# A nanobody against a helical face of enoyl-CoA hydratase

Target, enoyl-CoA hydratase: MTLIRVTHITQQSITYWRPLINLKTPTISMIQGVAAGGGCEIATATDIRIATPTTRMGIPVARLGITIGHREMTSLINLIGKGNALYILLSGRLVDGETALSMGLVTQVVPELDLEHITYQLAAEISQLAPLSHAINKEILNNVIESPSLSGLSQLQKELPLKQFDTKDYKEGYNAFLEKRKPDFIGE

Starting nanobody: QVQLVESGGGLVQPGGSLRLSCVASGFIPKDYDINWFRQAPGKEREFVAGVNWDNGLTYYADSVKGRFTVSRDDAKNTVYLQMNSLKPEDTGVYYCKRDRRNTPDSLWGQGTQVTVSS

This is the structural model for those sequences.
Amino acid sequence: MTLIRVTHITQQSITYWRPLINLKTPTISMIQGVAAGGGCEIATATDIRIATPTTRMGIPVARLGITIGHREMTSLINLIGKGNALYILLSGRLVDGETALSMGLVTQVVPELDLEHITYQLAAEISQLAPLSHAINKEILNNVIESPSLSGLSQLQKELPLKQFDTKDYKEGYNAFLEKRKPDFIGE
Amino acid sequence: QVQLVESGGGLVQPGGSLRLSCVASGFIPKDYDINWFRQAPGKEREFVAGVNWDNGLTYYADSVKGRFTVSRDDAKNTVYLQMNSLKPEDTGVYYCKRDRRNTPDSLWGQGTQVTVSS
Repeated sequence: MTLIRVTHITQQSITYWRPLINLKTPTISMIQGVAAGGGCEIATATDIRIATPTTRMGIPVARLGITIGHREMTSLINLIGKGNALYILLSGRLVDGETALSMGLVTQVVPELDLEHITYQLAAEISQLAPLSHAINKEILNNVIESPSLSGLSQLQKELPLKQFDTKDYKEGYNAFLEKRKPDFIGE
Repeated sequence: QVQLVESGGGLVQPGGSLRLSCVASGFIPKDYDINWFRQAPGKEREFVAGVNWDNGLTYYADSVKGRFTVSRDDAKNTVYLQMNSLKPEDTGVYYCKRDRRNTPDSLWGQGTQVTVSS
């Protein structure tokens, strides 16, 4: 489980966000203050974003005379769609937390005092669930994004959903359910 | 009366330990998380550690992880904060807070003072 604190980042684009999007483990951005340019790009590269009402987010590339890259654009439109993406990019505006929520740019907006404990609570809940399920679901998601028609998937990629049934964690989850107990997942 | 009452604060030397208690009365704790916050002089309250009462899942701020432990006693409707390896920066008033997930249902205790100094 990877928690990224995005606070008052108004500087340069992140050159290495690709490793973040490829992480097998779940990732959460905890966002307060301003997340602009590279800060917003980091946030869109994580799986889940939690912000506050006073958060301000955007990618003001037009104000700087620069452009967004194709991978960053892909992450953005997958979260908020074409219209909202162009609004942010063309206007150069930073949106507040409630607007970011309504666009789909963030997953949840909570009061600033509650940001840490709600984020840590969610991270703890996710960490109690099956790690291989998390990793495989993220890989399937990326496969679908990169091949929307599904016609370009390799045989190995097509078989990913079936591999869950061969894991020790699947057997543990099934047995824990039948025995009405908490499962003990080990990532295998 | 619906209330939370903290106790167990005091003066302790660096490296020492304290155990705080938060007694819940007037409500059923299983519906809530109980969260510990602290406030140093001149600073805003900050999250320390919490527990989901129903399933026992605990979570911690980075600054206390590995040093503090939250536990609960269902029979006494009490949440404990065991604080080990205390540092001067842990000094402050410690509050427990009742929270329902995704709902602003705040109930605060009155706080208990913890002072870590030689």

The site is mainly a helical stretch of the target, running from L113 to Q128. In the starting design, binder framework residues F37, F47 and W108 cover target L113, E116, H117 and Y120, and binder D62 hydrogen-bonds to Y120. All three CDR loops add contacts. Numbering is sequential along each chain and follows no antibody scheme. All structures and binding effects described here are computed, and none has been measured.

## The CDR loops along the helix

The first mutant combines Y59S in CDR2 with K97P, D99W and R101Y in CDR3. Binder Y59 packs against target H117, Y120 and Q121, while K97 and R101 form salt bridges with target D114 and E125. Binder D99 rests on H117, near the like-charged D114. The combination is predicted to impair binding severely, and no reliable pose emerges. Losing an aromatic surface and both salt bridges could explain this, but the effects cannot be separated.

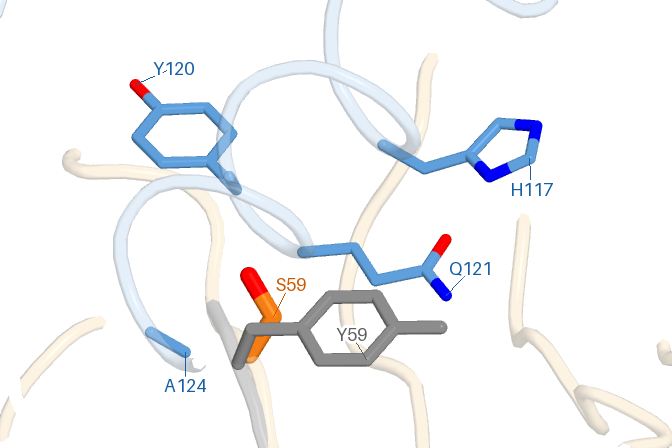
Y59S is overlaid on the earlier pose beside target H117, Y120, Q121 and A124, with the old side chain gray, the new one orange and target residues blue. These views use one predicted model apiece and draw its polar contacts as dashes; the description keeps to bonds found in a majority of the models.

P29G in CDR1 and P104T in CDR3 replace prolines that make no steady contact with the target. Swapped into the starting design, the pair boosts predicted binding, and both are carried forward. Neither new residue touches the target steadily. Binder D33 and R101 lose their hydrogen bond and packing, respectively, with target Q121, and Y59 comes off H117. The contacts do not explain the gain, though freer loop backbones may contribute.

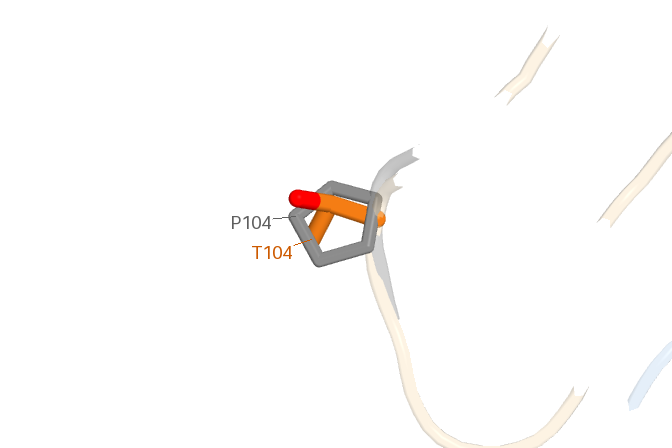
P104T is shown with no target residue close enough to draw.

D99Y alone replaces the aspartate lying against target H117 and near D114. Predicted affinity goes down, and the substitution is dropped. The pose shifts so that Y99 packs on target P111 and I118, while binder N102 and T104 reach target Q108 and P53. Binder N35 and F37 both lose hold of H117. In this background, accommodating the ring seems to cost more than removing the charge repulsion gains.

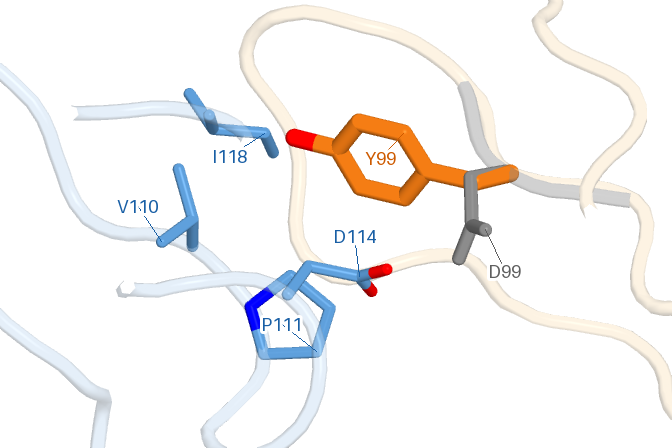
D99Y is shown near target V110, P111, D114 and I118, with the old binder laid onto the new pose.

L57Y and Y59S alter CDR2, where L57 lies across target A124, E125 and Q128, and Y59 covers Y120 and Q121. Following these substitutions, the binder is expected to bind far more weakly, and its placement becomes uncertain. Serine probably cannot replace the ring's packing, and tyrosine may fit poorly at 57.

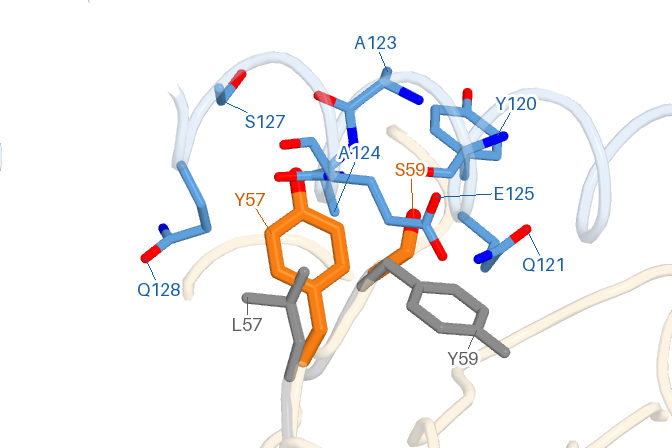
L57Y and Y59S are overlaid on the earlier pose beside target Y120, Q121, A124, E125 and Q128.

## Around target Q121 and H117

D33T changes a CDR1 residue that now only grazes target Q121. It is predicted to improve binding and joins the best design so far. T33 also just brushes Q121, but binder N52 gains a hydrogen bond to that glutamine. Removing a negative charge opposite a helix bearing several acidic residues may help, as may the better placement of N52.

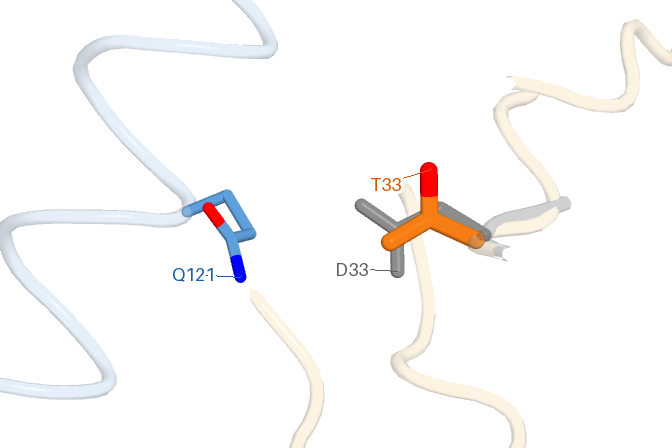
D33T is shown beside target Q121.

The next mutant carries L57F, Y59W, D99E and R101T. Binder L57 packs on target A124, E125 and Q128, and Y59 on Y120, Q121 and A124. D99 remains by H117 and D114, while R101 only skims Q121 and E125. Introduced into the best design so far, these changes sharply impair predicted binding and leave no dependable pose. The larger rings may crowd the helix, and glutamate retains the negative charge at 99.

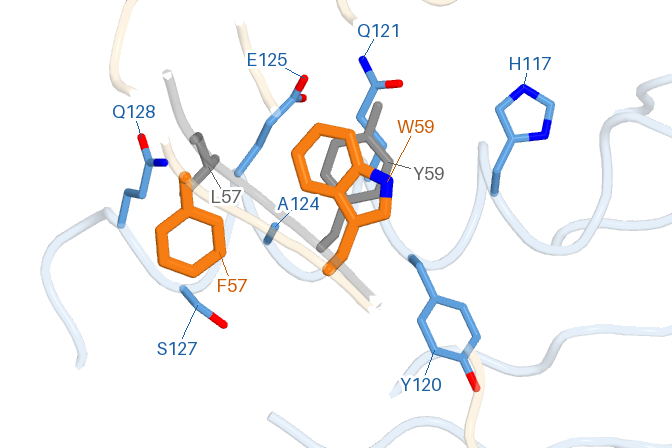
Y59W and L57F are shown with target H117, Y120, Q121, A124, E125 and Q128.

D31N, N52I, K97Y and D99Y span all three loops. Binder D31 has no steady partner, N52 hydrogen-bonds to target Q121 and E125, K97 pairs with D114, and D99 lies on H117 near D114. Predicted affinity goes up, and all four are kept. N31 stays clear of the target, and I52 packs on Q121 and E125. Y97 hydrogen-bonds to D114 and packs on H117, while Y99 covers D114, H117 and I118. Binder D62 adds packing on Y120, although N35 loses its hydrogen bond to H117 and Y59 leaves A124.

The gain plausibly comes from broader packing and relief of the repulsion with D114, but no single substitution can be credited. D99Y was unfavorable earlier, so its effect appears to depend on its neighbors.

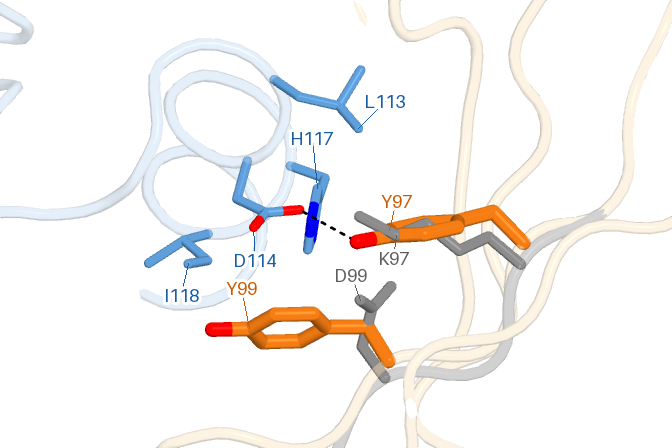
D99Y and K97Y are shown with target L113, D114, H117 and I118.

N35S shortens the CDR1 side chain that packs against target H117. Following this substitution, the binder is modelled to bind more weakly, so N35 stays. Serine hardly reaches H117. Binder Y59 regains A124 and R101 bridges to E125, but these apparently do not make up for the looser fit at the histidine.

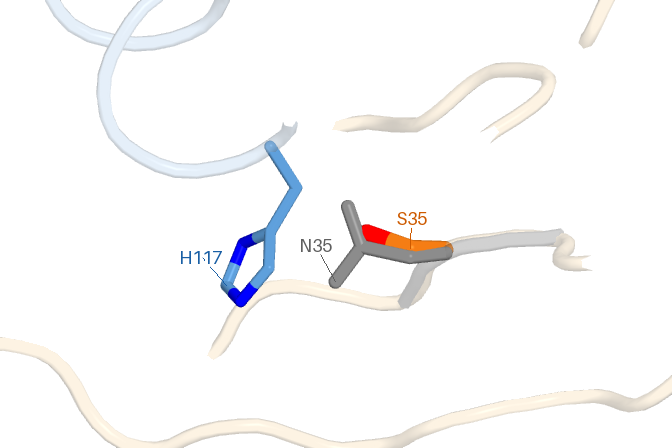
N35S is shown beside target H117.

N35D and I52N replace the binder residues packing on target H117 and on Q121 and E125, respectively. Together they are predicted to impair binding greatly, with no credible pose. Asparagine at 52 was compatible with earlier designs, which casts suspicion on the new charge at 35, though neither change is tested alone.

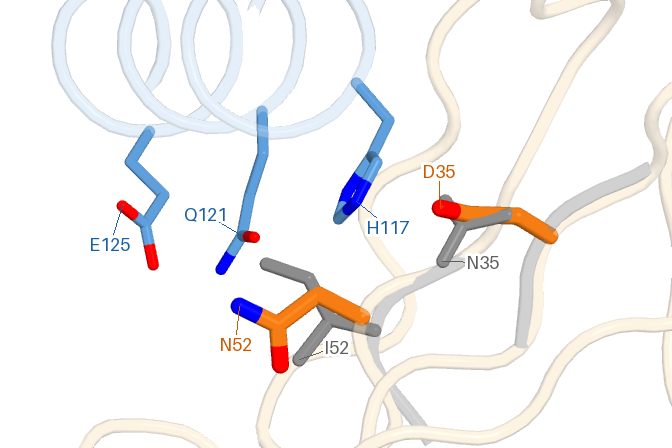
I52N and N35D are overlaid on the earlier pose beside target H117, Q121 and E125.

## The patch around target D114 and H117

Y59Q and Y97L remove two binder tyrosines. Y59 covers target H117, Y120 and Q121, while Y97 bonds to D114 and leans on H117. In the best design so far, the pair causes a large drop in predicted binding, and the complex is no longer well defined. A likely reason is that neither replacement offers H117 a flat ring, and leucine cannot hydrogen-bond to D114.

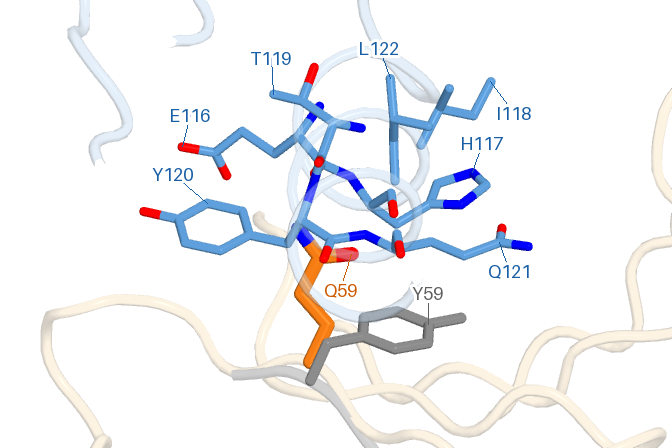
Y59Q is overlaid on the earlier pose beside target residues E116 through L122.

Another mutant combines I28L, T33D, I52M and Y99D. Binder I28 makes no steady contact, T33 lightly touches target H117 and Q121, I52 packs on Q121 and E125, and Y99 spans D114, H117 and I118. Predicted affinity falls steeply, and no pose can be trusted. Restoring both aspartates returns negative charge to an acidic surface, which may be responsible, although the other changes could contribute.

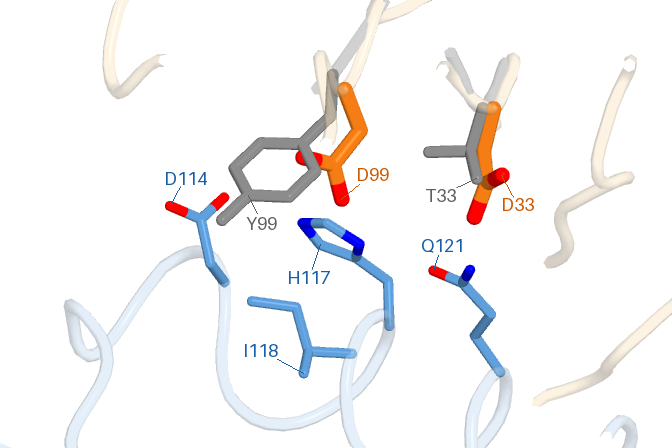
Y99D and T33D are overlaid on the earlier pose beside target D114, H117, I118 and Q121.

Y99F removes only the hydroxyl from the ring packed on target D114, H117 and I118. With this substitution, the binder is expected to bind about as strongly as before, and Y99 is retained. Phenylalanine makes the same contacts, suggesting that the ring does the work here and the hydroxyl is dispensable.

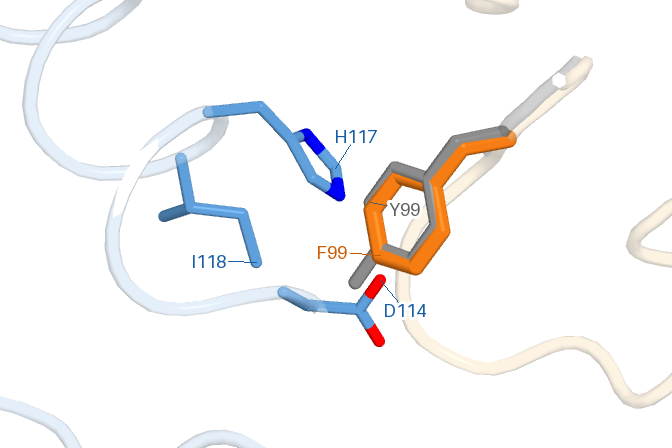
Y99F is shown with target D114, H117 and I118.

Y97D replaces the tyrosine that hydrogen-bonds to target D114 and packs on H117. It is predicted to impair binding and is not kept. D97 loses both interactions and sets a like charge beside D114, which probably accounts for the decline. Binder R101 gains a salt bridge with target E125 and T104 packs on P111, without offsetting the loss.

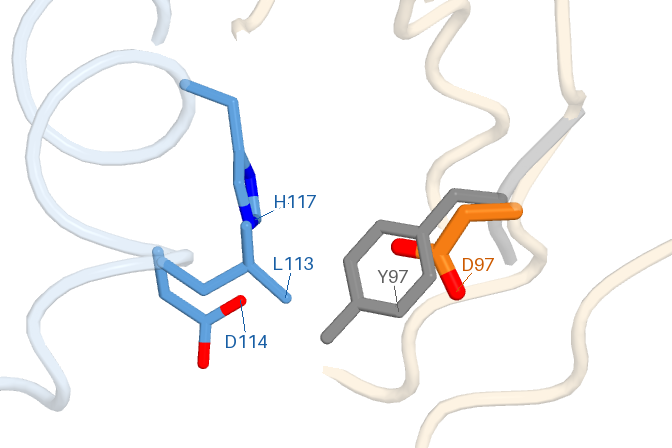
Y97D is shown with target L113, D114 and H117.

N55R, L57I, Y97F and Y99R change CDR2 and CDR3 together. Binder N55 has no steady contact, L57 lies on target A124, E125 and Q128, and both tyrosines engage D114 and H117, with Y99 also reaching I118. Swapped into the best design so far, the set lowers predicted binding and is discarded. R55 makes a backbone hydrogen bond with target K182, and R99 forms a salt bridge with D114 but leaves H117 and I118. F97 only grazes D114 and H117, and I57 misses E125. Binder Y59 gains A124, while D62 loses its packing on Y120. The new polar contacts seem a poor exchange for the lost packing and the Y97 hydroxyl.

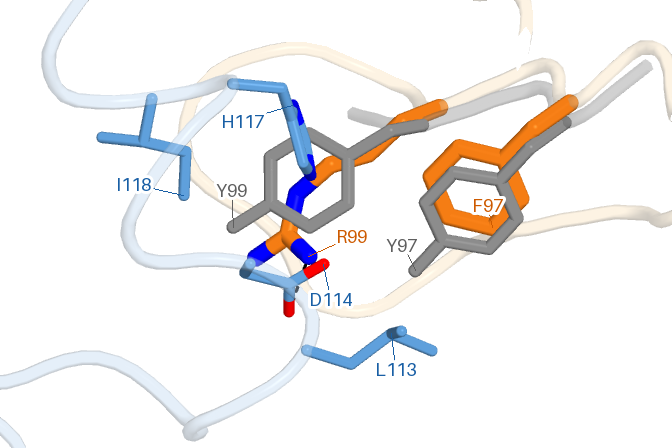
Y99R and Y97F are shown with target L113, D114, H117 and I118.

## CDR1 and its neighbors against the helix

T33M and Y59F alter a residue just touching target H117 and Q121 and the ring packed on H117, Y120 and Q121. Predicted affinity goes far down, with no convincing pose. Methionine may be too long for position 33, or the Y59 hydroxyl may matter in a way the contacts do not reveal.

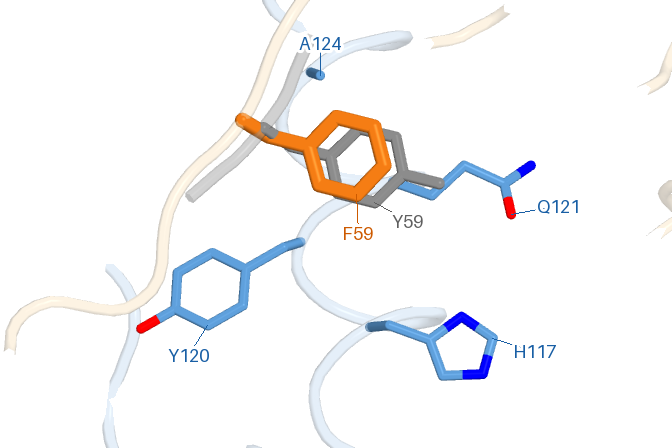
Y59F is shown with target H117, Y120, Q121 and A124.

N35F and L57M replace the asparagine against target H117 and the leucine across A124, E125 and Q128. Following these substitutions, modelled binding is much weaker and the pose is unresolved. A phenyl ring may overfill the space by H117, though the methionine could share the blame.

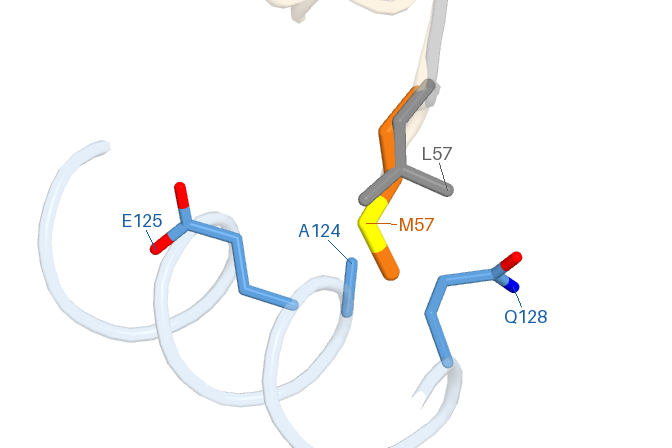
L57M is overlaid on the earlier pose beside target A124, E125 and Q128.

T33Y, N35R, I52R and Y99L come together in one mutant. Binder T33 skims target H117 and Q121, N35 packs on H117, I52 on Q121 and E125, and Y99 on D114, H117 and I118. The combination is predicted to impair binding heavily, and no reliable placement is found. Three larger side chains probably crowd the helix, while leucine offers less surface than the ring it replaces.

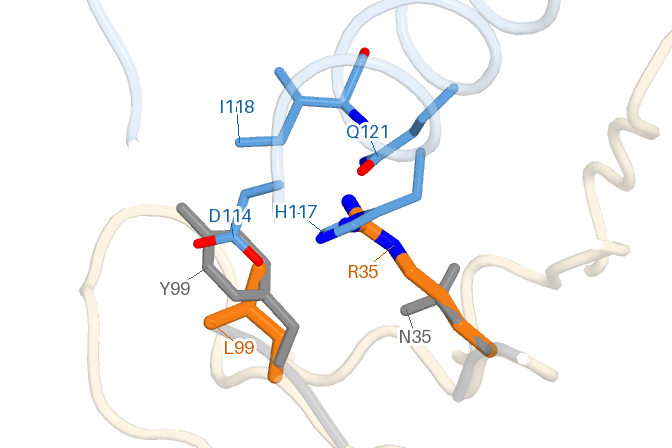
Y99L and N35R are overlaid on the earlier pose beside target D114, H117, I118 and Q121.

## The assembled interface

The best design overall carries P29G, D31N, D33T, N52I, K97Y, D99Y and P104T. Its predicted binding is far better than that of the starting nanobody, and its interface is modelled with confidence.

Final nanobody: QVQLVESGGGLVQPGGSLRLSCVASGFIGKNYTINWFRQAPGKEREFVAGVIWDNGLTYYADSVKGRFTVSRDDAKNTVYLQMNSLKPEDTGVYYCYRYRRNTTDSLWGQGTQVTVSS

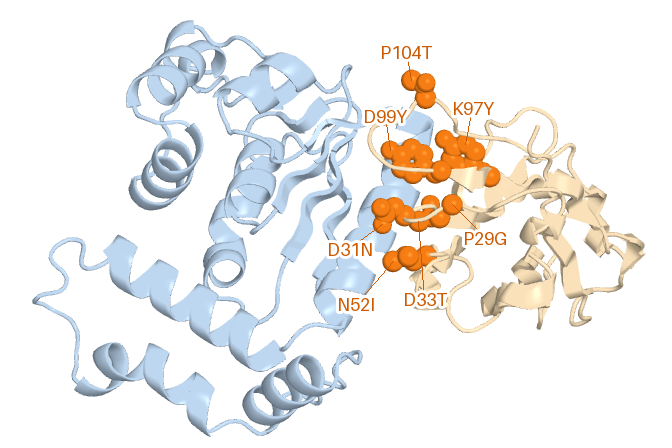
The whole complex is shown with the target pale blue, the binder pale orange and side chains that differ from the start as orange spheres.

The predictions favor close packing along the target helix, centered on H117. Binder N35, F37, F47, Y59, Y97 and Y99 surround this histidine, while F37 and W108 cover target L113, and F47 and D62 hold Y120. Position 97 appears best served by tyrosine, which both packs and hydrogen-bonds to target D114. In that setting, position 99 takes either tyrosine or phenylalanine. Position 35 favors asparagine over the shorter serine, and position 33 favors threonine over aspartate.

Farther along the helix, the favored design has aliphatic I52 and L57 against target Q121 through Q128, with Y59 beside them. Every mutant altering L57 or Y59 fares worse, although neither is changed alone. The predictions argue against acidic side chains near target D114 and against trading aromatic packing for a salt bridge. Less certainly, they also disfavor bulky side chains at binder positions 33 and 35.